Client: What surface does this antibody Fv cover on its target, a DUF3467 domain-containing protein from a Chloroflexota bacterium?

The target sequence is: MEADPELITIVEGPPPEFRTVNDEWMYSLLDSARPFFISLCQVRSLKGQILMERCQRTWHAQRSIHLDFPTMSGLRKQLEIVAAKYEALPEGDLLNLWVRHQPQDIQDNMPRRADEDEA

The starting design is: VH: QVQLVQSGAEVKKPGASVKVSCKASGYTGTDYEVSWVRQAPGQGIEWMGWILLYNGRTNYAQKVQGRVTMTTDRSTSTAYMDLRSLRSDDTAVYYCARDNKPENTISKFFDAMAVWGQGTTVTVSS VL: DVVMTQSPLSLPVTLGQPASISCRSSQSLLDRFGYIDLNWFQQRPGQSPRRLIYKVSTRDSGVPDRFSGSGSGTDFTLKISRVEAEDVGFYYCMQMLNLRGTFGGGTKVEIK

A model of the two together, with the target as the first chain:
């Protein structure tokens, strides 16, 4: 029947920070019947290739996979991963995860804005 | 519980090669790295490199670059370290070690060497 | 290459007394993500090394709470609050900045 969602779990390190995708085409999604945002989370992981490939297999099977992460308050949340890209770098590997969410879902995980952003 | 079992002691002449194996039991996943270190008699520990079991990606210490090849056999959960052109100062106990983190998790730290093999003595003498 | 320098090289201690081992790196171990991969290993006589502490201060599973790690940047310390007979052996720090490891030279802990 229904199965538990597939998860990728952040088990150590600080809560992830998200950056919302601001590309022009994303504004069309905000005008949809059920609007949402896409935000990027970048994490270091030597296992990033395996995790990206697991995302790909899960999507191929027409199932969703979610990022399980701590908020700054310590409560855990899960957001659907809609894209993934792995990059091997000399200073440490990088896994890029794009998540689908509502505005309030990542409020506790946004980077602090500088005062200049007010201008 | 993960255990690492290494191959037996080796005696070699200068110029030969040695291949040490490191077999994992108790965990059959392919998502971990195996690190190799060595310890010469009466000396400290020297890092040699690591290999990812999943795809065979390696990173070698500069001192052994060009003489070492690390490989894996995913079907048997075994990692190998092959050291060529042996010299007397390669006499050491060789250890493998690996992480023990669950599959499908992210740790933002490089979390290697949680579990260690018993060591393999390699003696290089004329 | 990051060079790890330990002190002292030899540390005789009295049972029940504290012990402190210092490790210094030739460059900051802080990576671009704000993390430090600094580890401590114990090697008892005749045994394989055993990880005690990882990410500077996190004790590994089964490690007694008398072991603690601290430090930042280039200076790191392993402390044993009350040395027991089973703590005899060699202790090594190890860093993994940029996925390339180096060990300190080691510290021999022995009972007076």
């Amino acid at each position: 029947m229904e199965a538990d969602p597939e998860l990728i779990t952040i088990v150590e390190g600080p809560p992830p920070e998200f950056r919302t995708v601001n590309d022009e085409w994303m504004y069309s999604l905000l005008d949809s019947a059920r609007p949402f945002f896409i935000s990027l989370c970048q994490v270091r992981s030597l296992k990033g290739q395996i995790l990206m490939e697991r995302c790909q297999r899960t999507w191929h099977a027409q199932r969703s996979i979610h990022l399980d992460f701590p908020t700054m308050s310590g409560l855990r949340k899960q957001l659907e991963i809609v894209a993934a890209k792995y990059e091997a770098l000399p200073e440490g590997d990088l896994l890029n995860l794009w998540v689908r969410h509502q505005p309030q879902d990542i409020q506790d995980n946004m980077p602090r804005r500088a005062d200049e952003d007010e201008a | 519980q993960v255990q690492l079992v290494q191959s037996g002691a080796e005696v070699k002449k200068p110029g030969a090669s040695v291949k040490v194996s490191c077999k994992a039991s108790g965990y059959t996943g392919t998502d971990y790295e195996v690190s190799w270190v060595r310890q010469a008699p009466g000396q400290g520990i020297e890092w040699m490199g690591w290999i990812l079991l999943y795809n065979g990606r390696t990173n070698y210490a500069q001192k052994v670059q060009g003489r070492v090849t690390m490989t894996t056999d995913r079907s048997t959960s075994t990692a190998y370290m092959d050291l060529r052109s042996l010299r007397s100062d390669d006499t050491a106990v060789y250890y493998c070690a690996r992480d023990n983190k669950p599959e499908n998790t992210i740790s933002k730290f490089f979390d290697a060497m949680a579990v260690w093999g018993q060591g393999t003595t390699v003696t290089v003498s004329s | 290459d990051v060079v790890m320098t330990q002190s002292p090289l030899s540390l005789p201690v009295t049972l029940g007394q504290p012990a402190s081992i210092s490790c210094r790196s030739s460059q900051s171990l802080l990576d671009r993500f704000g993390y430090i991969d600094l580890n401590w290993f114990q090697q008892r006589p005749g045994q394989s090394p055993r990880r005690l502490i990882y990410k500077v201060s996190t004790r590994d599973s089964g490690v007694p709470d008398r072991f603690s790690g601290s430090g930042s940047g280039t200076d790191f310390t392993l402390k044993i609050s009350r040395v027991e007979a089973e703590d005899v052996g060699f202790y090594y720090c190890m860093q993994m900045l940029n996925l390339r490891g180096t060990f300190g030279g080691g510290t021999k802990v022995e009972i007076k």

Consultant: It covers several strands, their adjoining loops and one side of a helix, where hydrophobic patches lie among charged side chains. All structures and binding outcomes here are computed predictions, not measurements.

Numbering runs sequentially along each chain. Antibody residues are marked heavy or light, and all others belong to the target. Heavy CDR-H3 pairs its backbone with T9 and V11, while charged groups from the two chains meet E12, R44, K47, E91 and D93.

Client: What does heavy F109Y, in CDR-H3, do?

Consultant: It ranks higher than the start and becomes the working design. Phenylalanine only grazes G13 and R44, whereas tyrosine rests against G13. Glycine leaves its backbone accessible to a flat ring, so a closer fit may explain the gain.

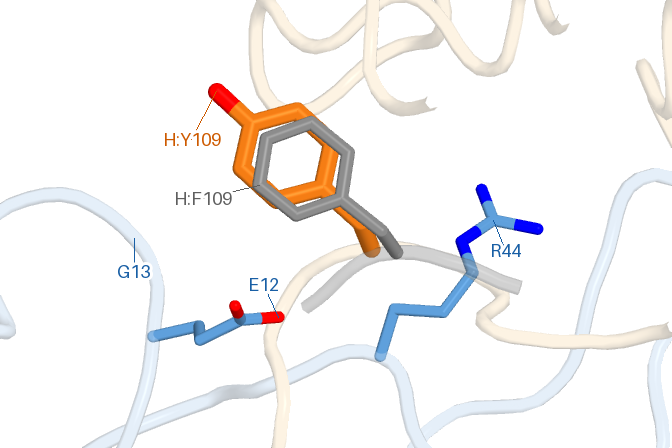
Heavy F109Y beside target E12, G13 and R44, with the old side chain gray, the new one orange and target residues blue. Here and below, any dashes link polar atoms that lie close in one sampled model; the discussion ignores those that don't recur across predictions.

Client: And heavy S107M, in the same loop?

Consultant: That ranks lower, so serine stays. Its hydroxyl hydrogen-bonds to E12, while methionine merely lies against that residue. Other contacts shift too, but a small polar group probably suits the carboxylate better.

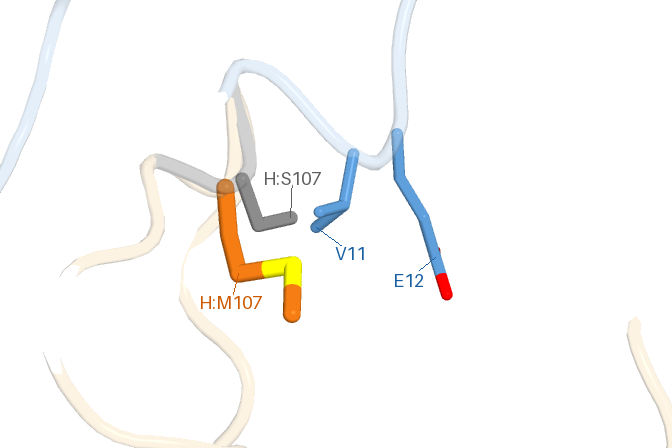
Heavy S107M with target V11 and E12.

Client: How does light R32Y, in CDR-L1, fare?

Consultant: It ranks far lower and is dropped. Arginine forms a salt bridge with E91, which tyrosine hardly reaches. Losing the positive charge beside this acidic loop is the likely cost.

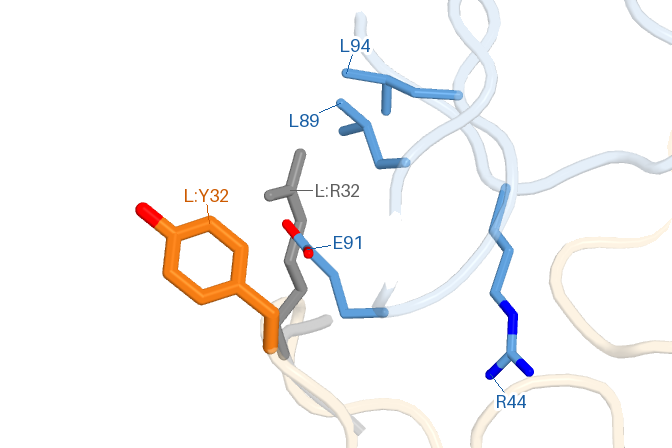
Light R32Y near target R44, L89, E91 and L94.

Client: What about heavy D99G, in CDR-H3?

Consultant: The change ranks lower, and aspartate remains. Its salt bridge to K47 disappears, and glycine makes no lasting contact. The backbone of heavy P102 picks up a hydrogen bond to K47, apparently too little to replace the charge pair.

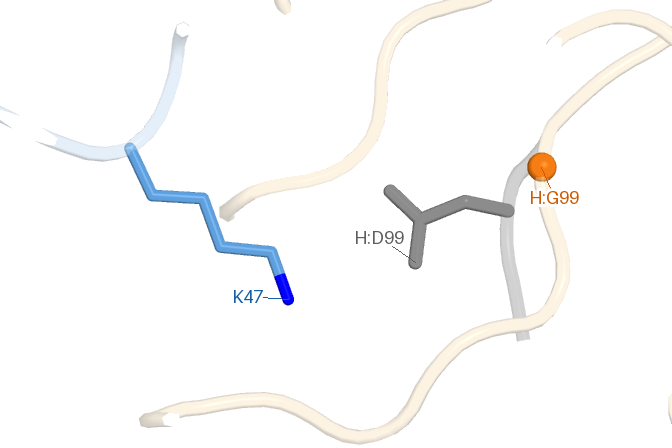
Heavy D99G with target K47.

Client: What happens with heavy R57K, in CDR-H2?

Consultant: Lysine ranks far lower and is not kept. Arginine hydrogen-bonds to Y86 and pairs with D93, and its broad, branched tip may serve both in a way lysine cannot. That is tentative, because the prediction cannot place this variant reliably on the target.

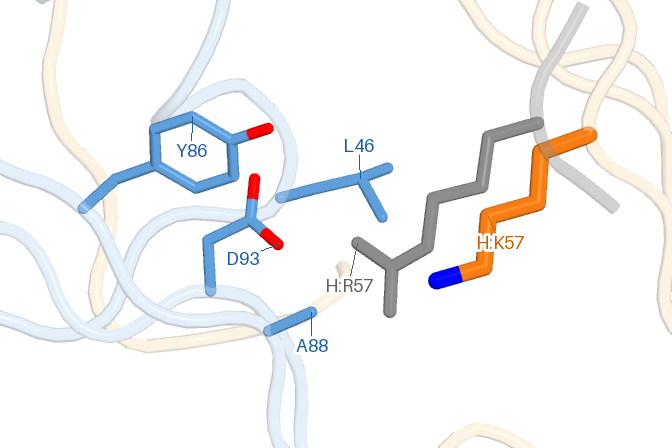
Heavy R57K near target L46, Y86, A88 and D93.

Client: And heavy I106L, in CDR-H3?

Consultant: It ranks lower, leaving isoleucine in place. Both residues nestle among I8, I10, V43 and L51 and make the backbone bonds to T9 and V11. Leucine also reaches L95, but hydrogen bonds from heavy D31 to K47 and heavy K108 to P14 are lost. Its different branching may seat the loop less well.

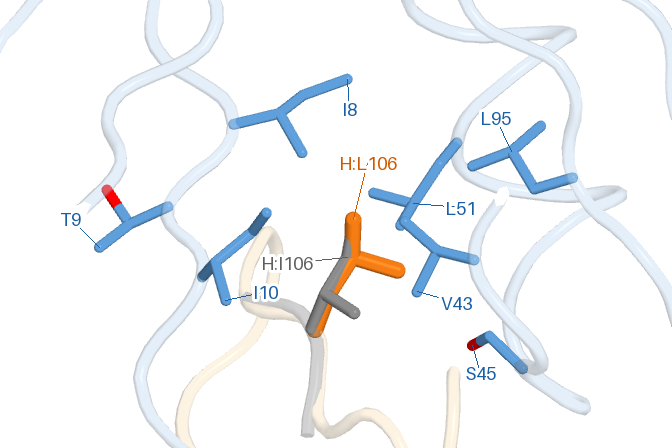
Heavy I106L among target I8, I10, V43, L51 and L95.

Client: What comes of heavy E33I, in CDR-H1?

Consultant: This trial ranks higher, and the change joins the working design. Glutamate touches L46, while isoleucine lies against both L46 and K47. A nonpolar group plausibly suits the leucine and the lysine's hydrocarbon stem, although heavy L52 loses touch with L46 and heavy D31 loses its hydrogen bond to K47.

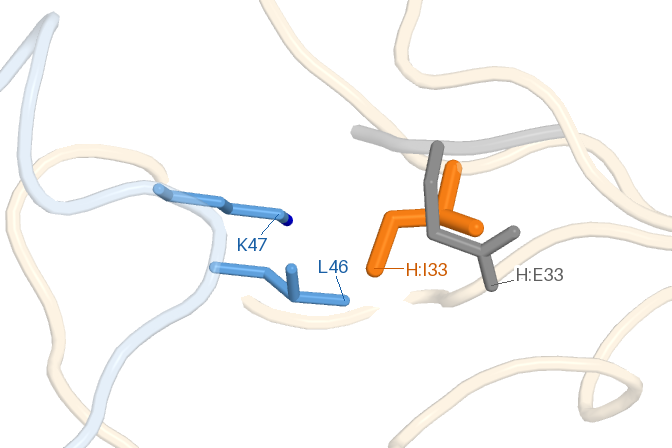
Heavy E33I with target L46 and K47.

Client: How about heavy K108Q, in CDR-H3?

Consultant: Glutamine ranks far higher and is carried forward. Lysine contacts G13 and V43 and hydrogen-bonds to the P14 backbone. Glutamine retains these, fits against E12 and R44, bonds to the R44 backbone and pairs its own backbone with that of E12. Heavy I106 also gains a backbone bond to E12, and heavy D31 recovers its bond to K47. An amide both donates and accepts hydrogen bonds, which probably suits the exposed backbone here.

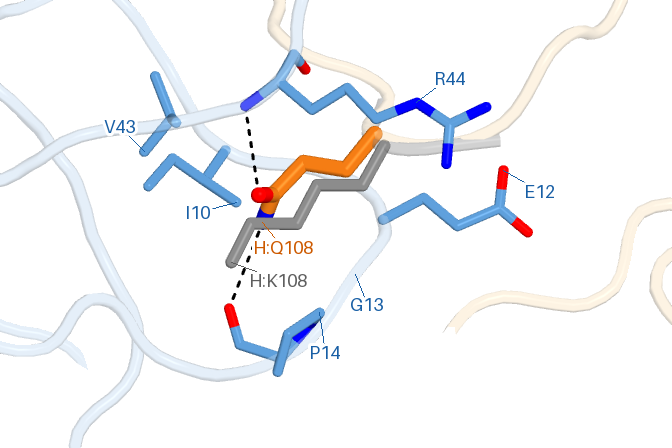
Heavy K108Q among target E12, G13, P14, V43 and R44.

Client: What does light L99W do in CDR-L3?

Consultant: The ranking is about the same, so leucine stays. Tryptophan extends the contact from G92 to R44 and L46, but R44 loses its salt bridge with light D37 and its contact with light Y35. The gains and losses may cancel.

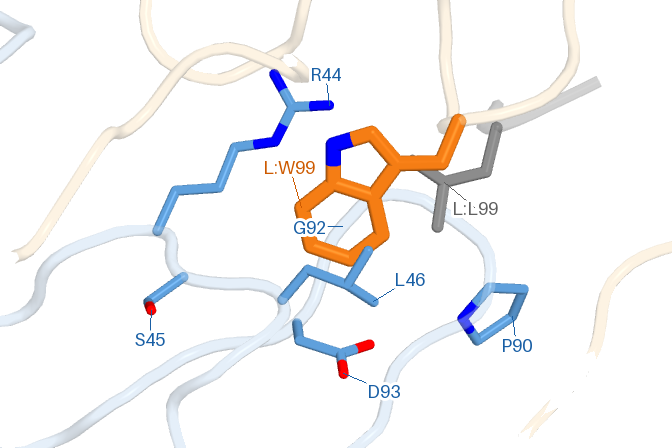
Light L99W near target R44, L46 and G92.

Client: And heavy R57L, in CDR-H2?

Consultant: It ranks lower than the working design and is set aside. Leucine gives up the bonds to Y86 and D93 without finding a stable contact, and the bridge from light D37 to R44 also goes. Taken with the lysine trial, this suggests that arginine's shape matters as well as its charge.

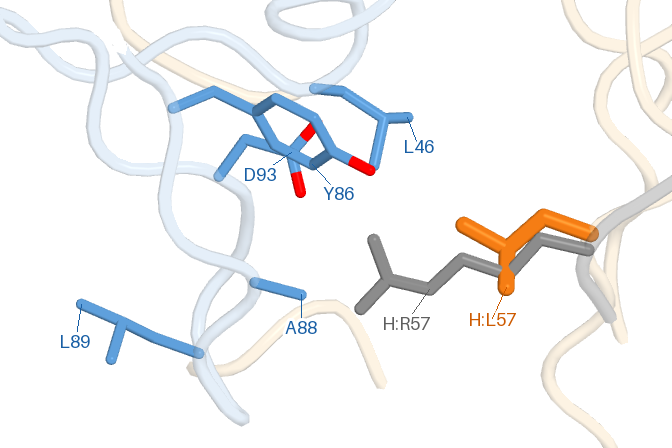
Heavy R57L near target L46, Y86 and D93.

Client: Where does heavy K101E, in CDR-H3, come out?

Consultant: It ranks lower, so lysine is retained. The salt bridge to E12 is gone, and glutamate only brushes K47. Reversing the charge likely makes this loop a poorer partner for acidic E12.

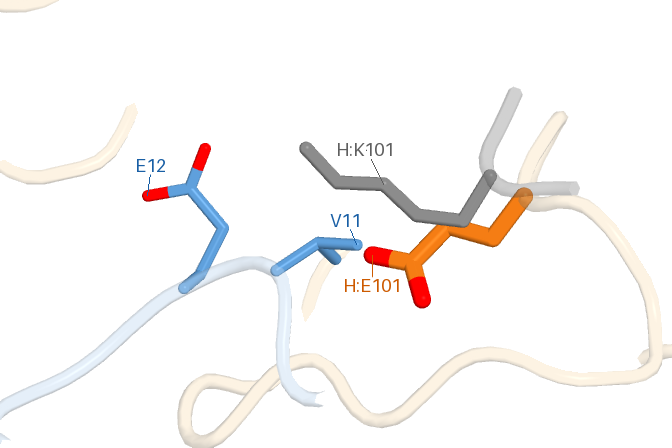
Heavy K101E with target V11 and E12.

Client: What about light L38V, in CDR-L1?

Consultant: It ranks about level and is not adopted. Neither residue makes a sustained contact with the target, which fits the lack of effect.

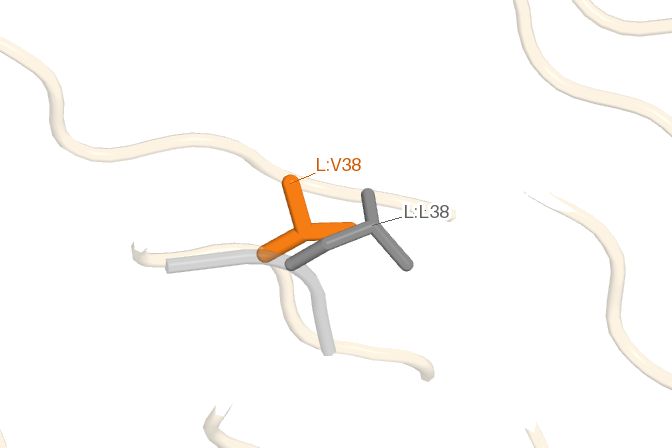
Light L38V, with no target residue near enough to be drawn.

Client: How does heavy D111P, in CDR-H3, fare?

Consultant: The rank is essentially unchanged, and aspartate stays. It sits near the like charge of E12, whereas proline just skims K47. Removing that repulsion might be expected to help, and the contacts do not explain why it doesn't.

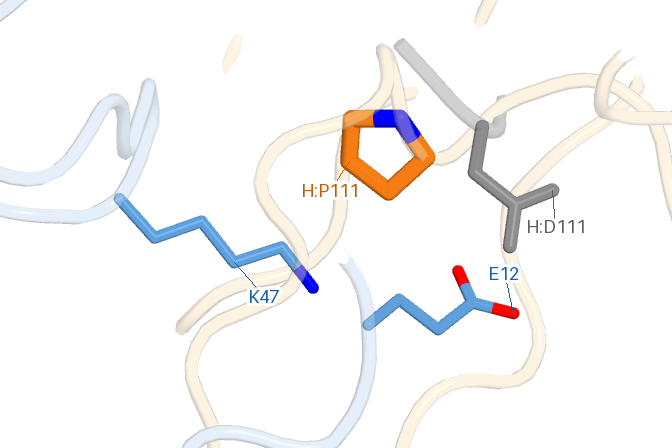
Heavy D111P with target E12 and K47.

Client: And light N98S, in CDR-L3?

Consultant: The two rank about equally, so asparagine remains. It rests on E91, while the shorter serine makes only glancing contact with P90 and E91. That packing seems to contribute little.

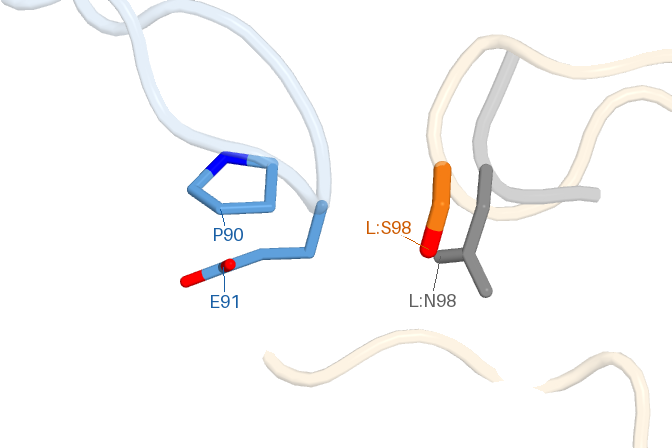
Light N98S with target P90 and E91.

Client: What happens with heavy N104Y, in CDR-H3?

Consultant: Tyrosine ranks about the same and is left out. Both residues pair with the T9 backbone and lean on R54. Tyrosine trades the hydrogen bond to R54 for contact with L51, perhaps an even exchange.

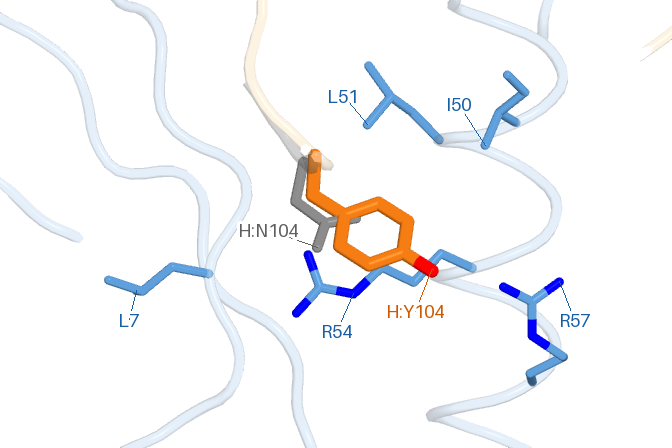
Heavy N104Y near target L7, I50, L51 and R54.

Client: Which design is best overall?

Consultant: The one carrying heavy F109Y, heavy E33I and heavy K108Q. It ranks far higher than the start, and its interface is predicted with confidence.

Its sequence is: VH: QVQLVQSGAEVKKPGASVKVSCKASGYTGTDYIVSWVRQAPGQGIEWMGWILLYNGRTNYAQKVQGRVTMTTDRSTSTAYMDLRSLRSDDTAVYYCARDNKPENTISQYFDAMAVWGQGTTVTVSS VL: DVVMTQSPLSLPVTLGQPASISCRSSQSLLDRFGYIDLNWFQQRPGQSPRRLIYKVSTRDSGVPDRFSGSGSGTDFTLKISRVEAEDVGFYYCMQMLNLRGTFGGGTKVEIK

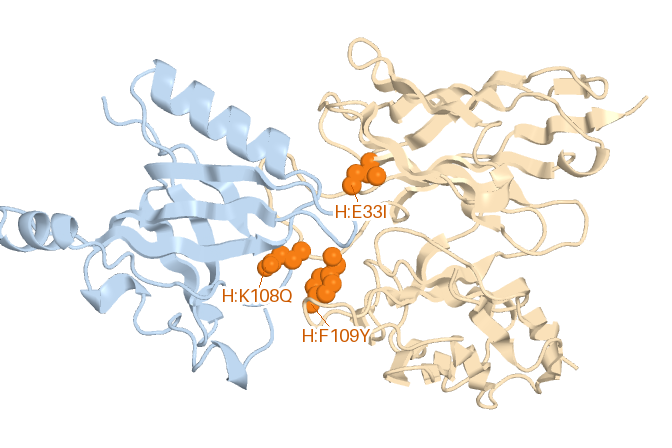
The whole final complex, with the target pale blue, the binder pale orange and the changed side chains as orange spheres.

Client: What does this target want from a binder?

Consultant: The predictions favor a CDR-H3 that pairs with the target backbone at T9, V11 and E12, with isoleucine at heavy 106 filling the hydrophobic patch. Glutamine at heavy 108, bonding to the P14 and R44 backbones, gives the largest gain. Tyrosine at heavy 109 suits G13, and nonpolar isoleucine at heavy 33 suits L46 and K47.

Around this core, they favor matched charges: arginine at heavy 57 for D93 and nearby Y86, arginine at light 32 for E91, aspartate at heavy 99 for K47, and lysine at heavy 101 for E12. Extra bulk at light 99 or heavy 104 brings no predicted benefit. The changes to avoid are breaking those charge pairs, placing methionine at heavy 107, and the seemingly conservative swaps to lysine at heavy 57 or leucine at heavy 106.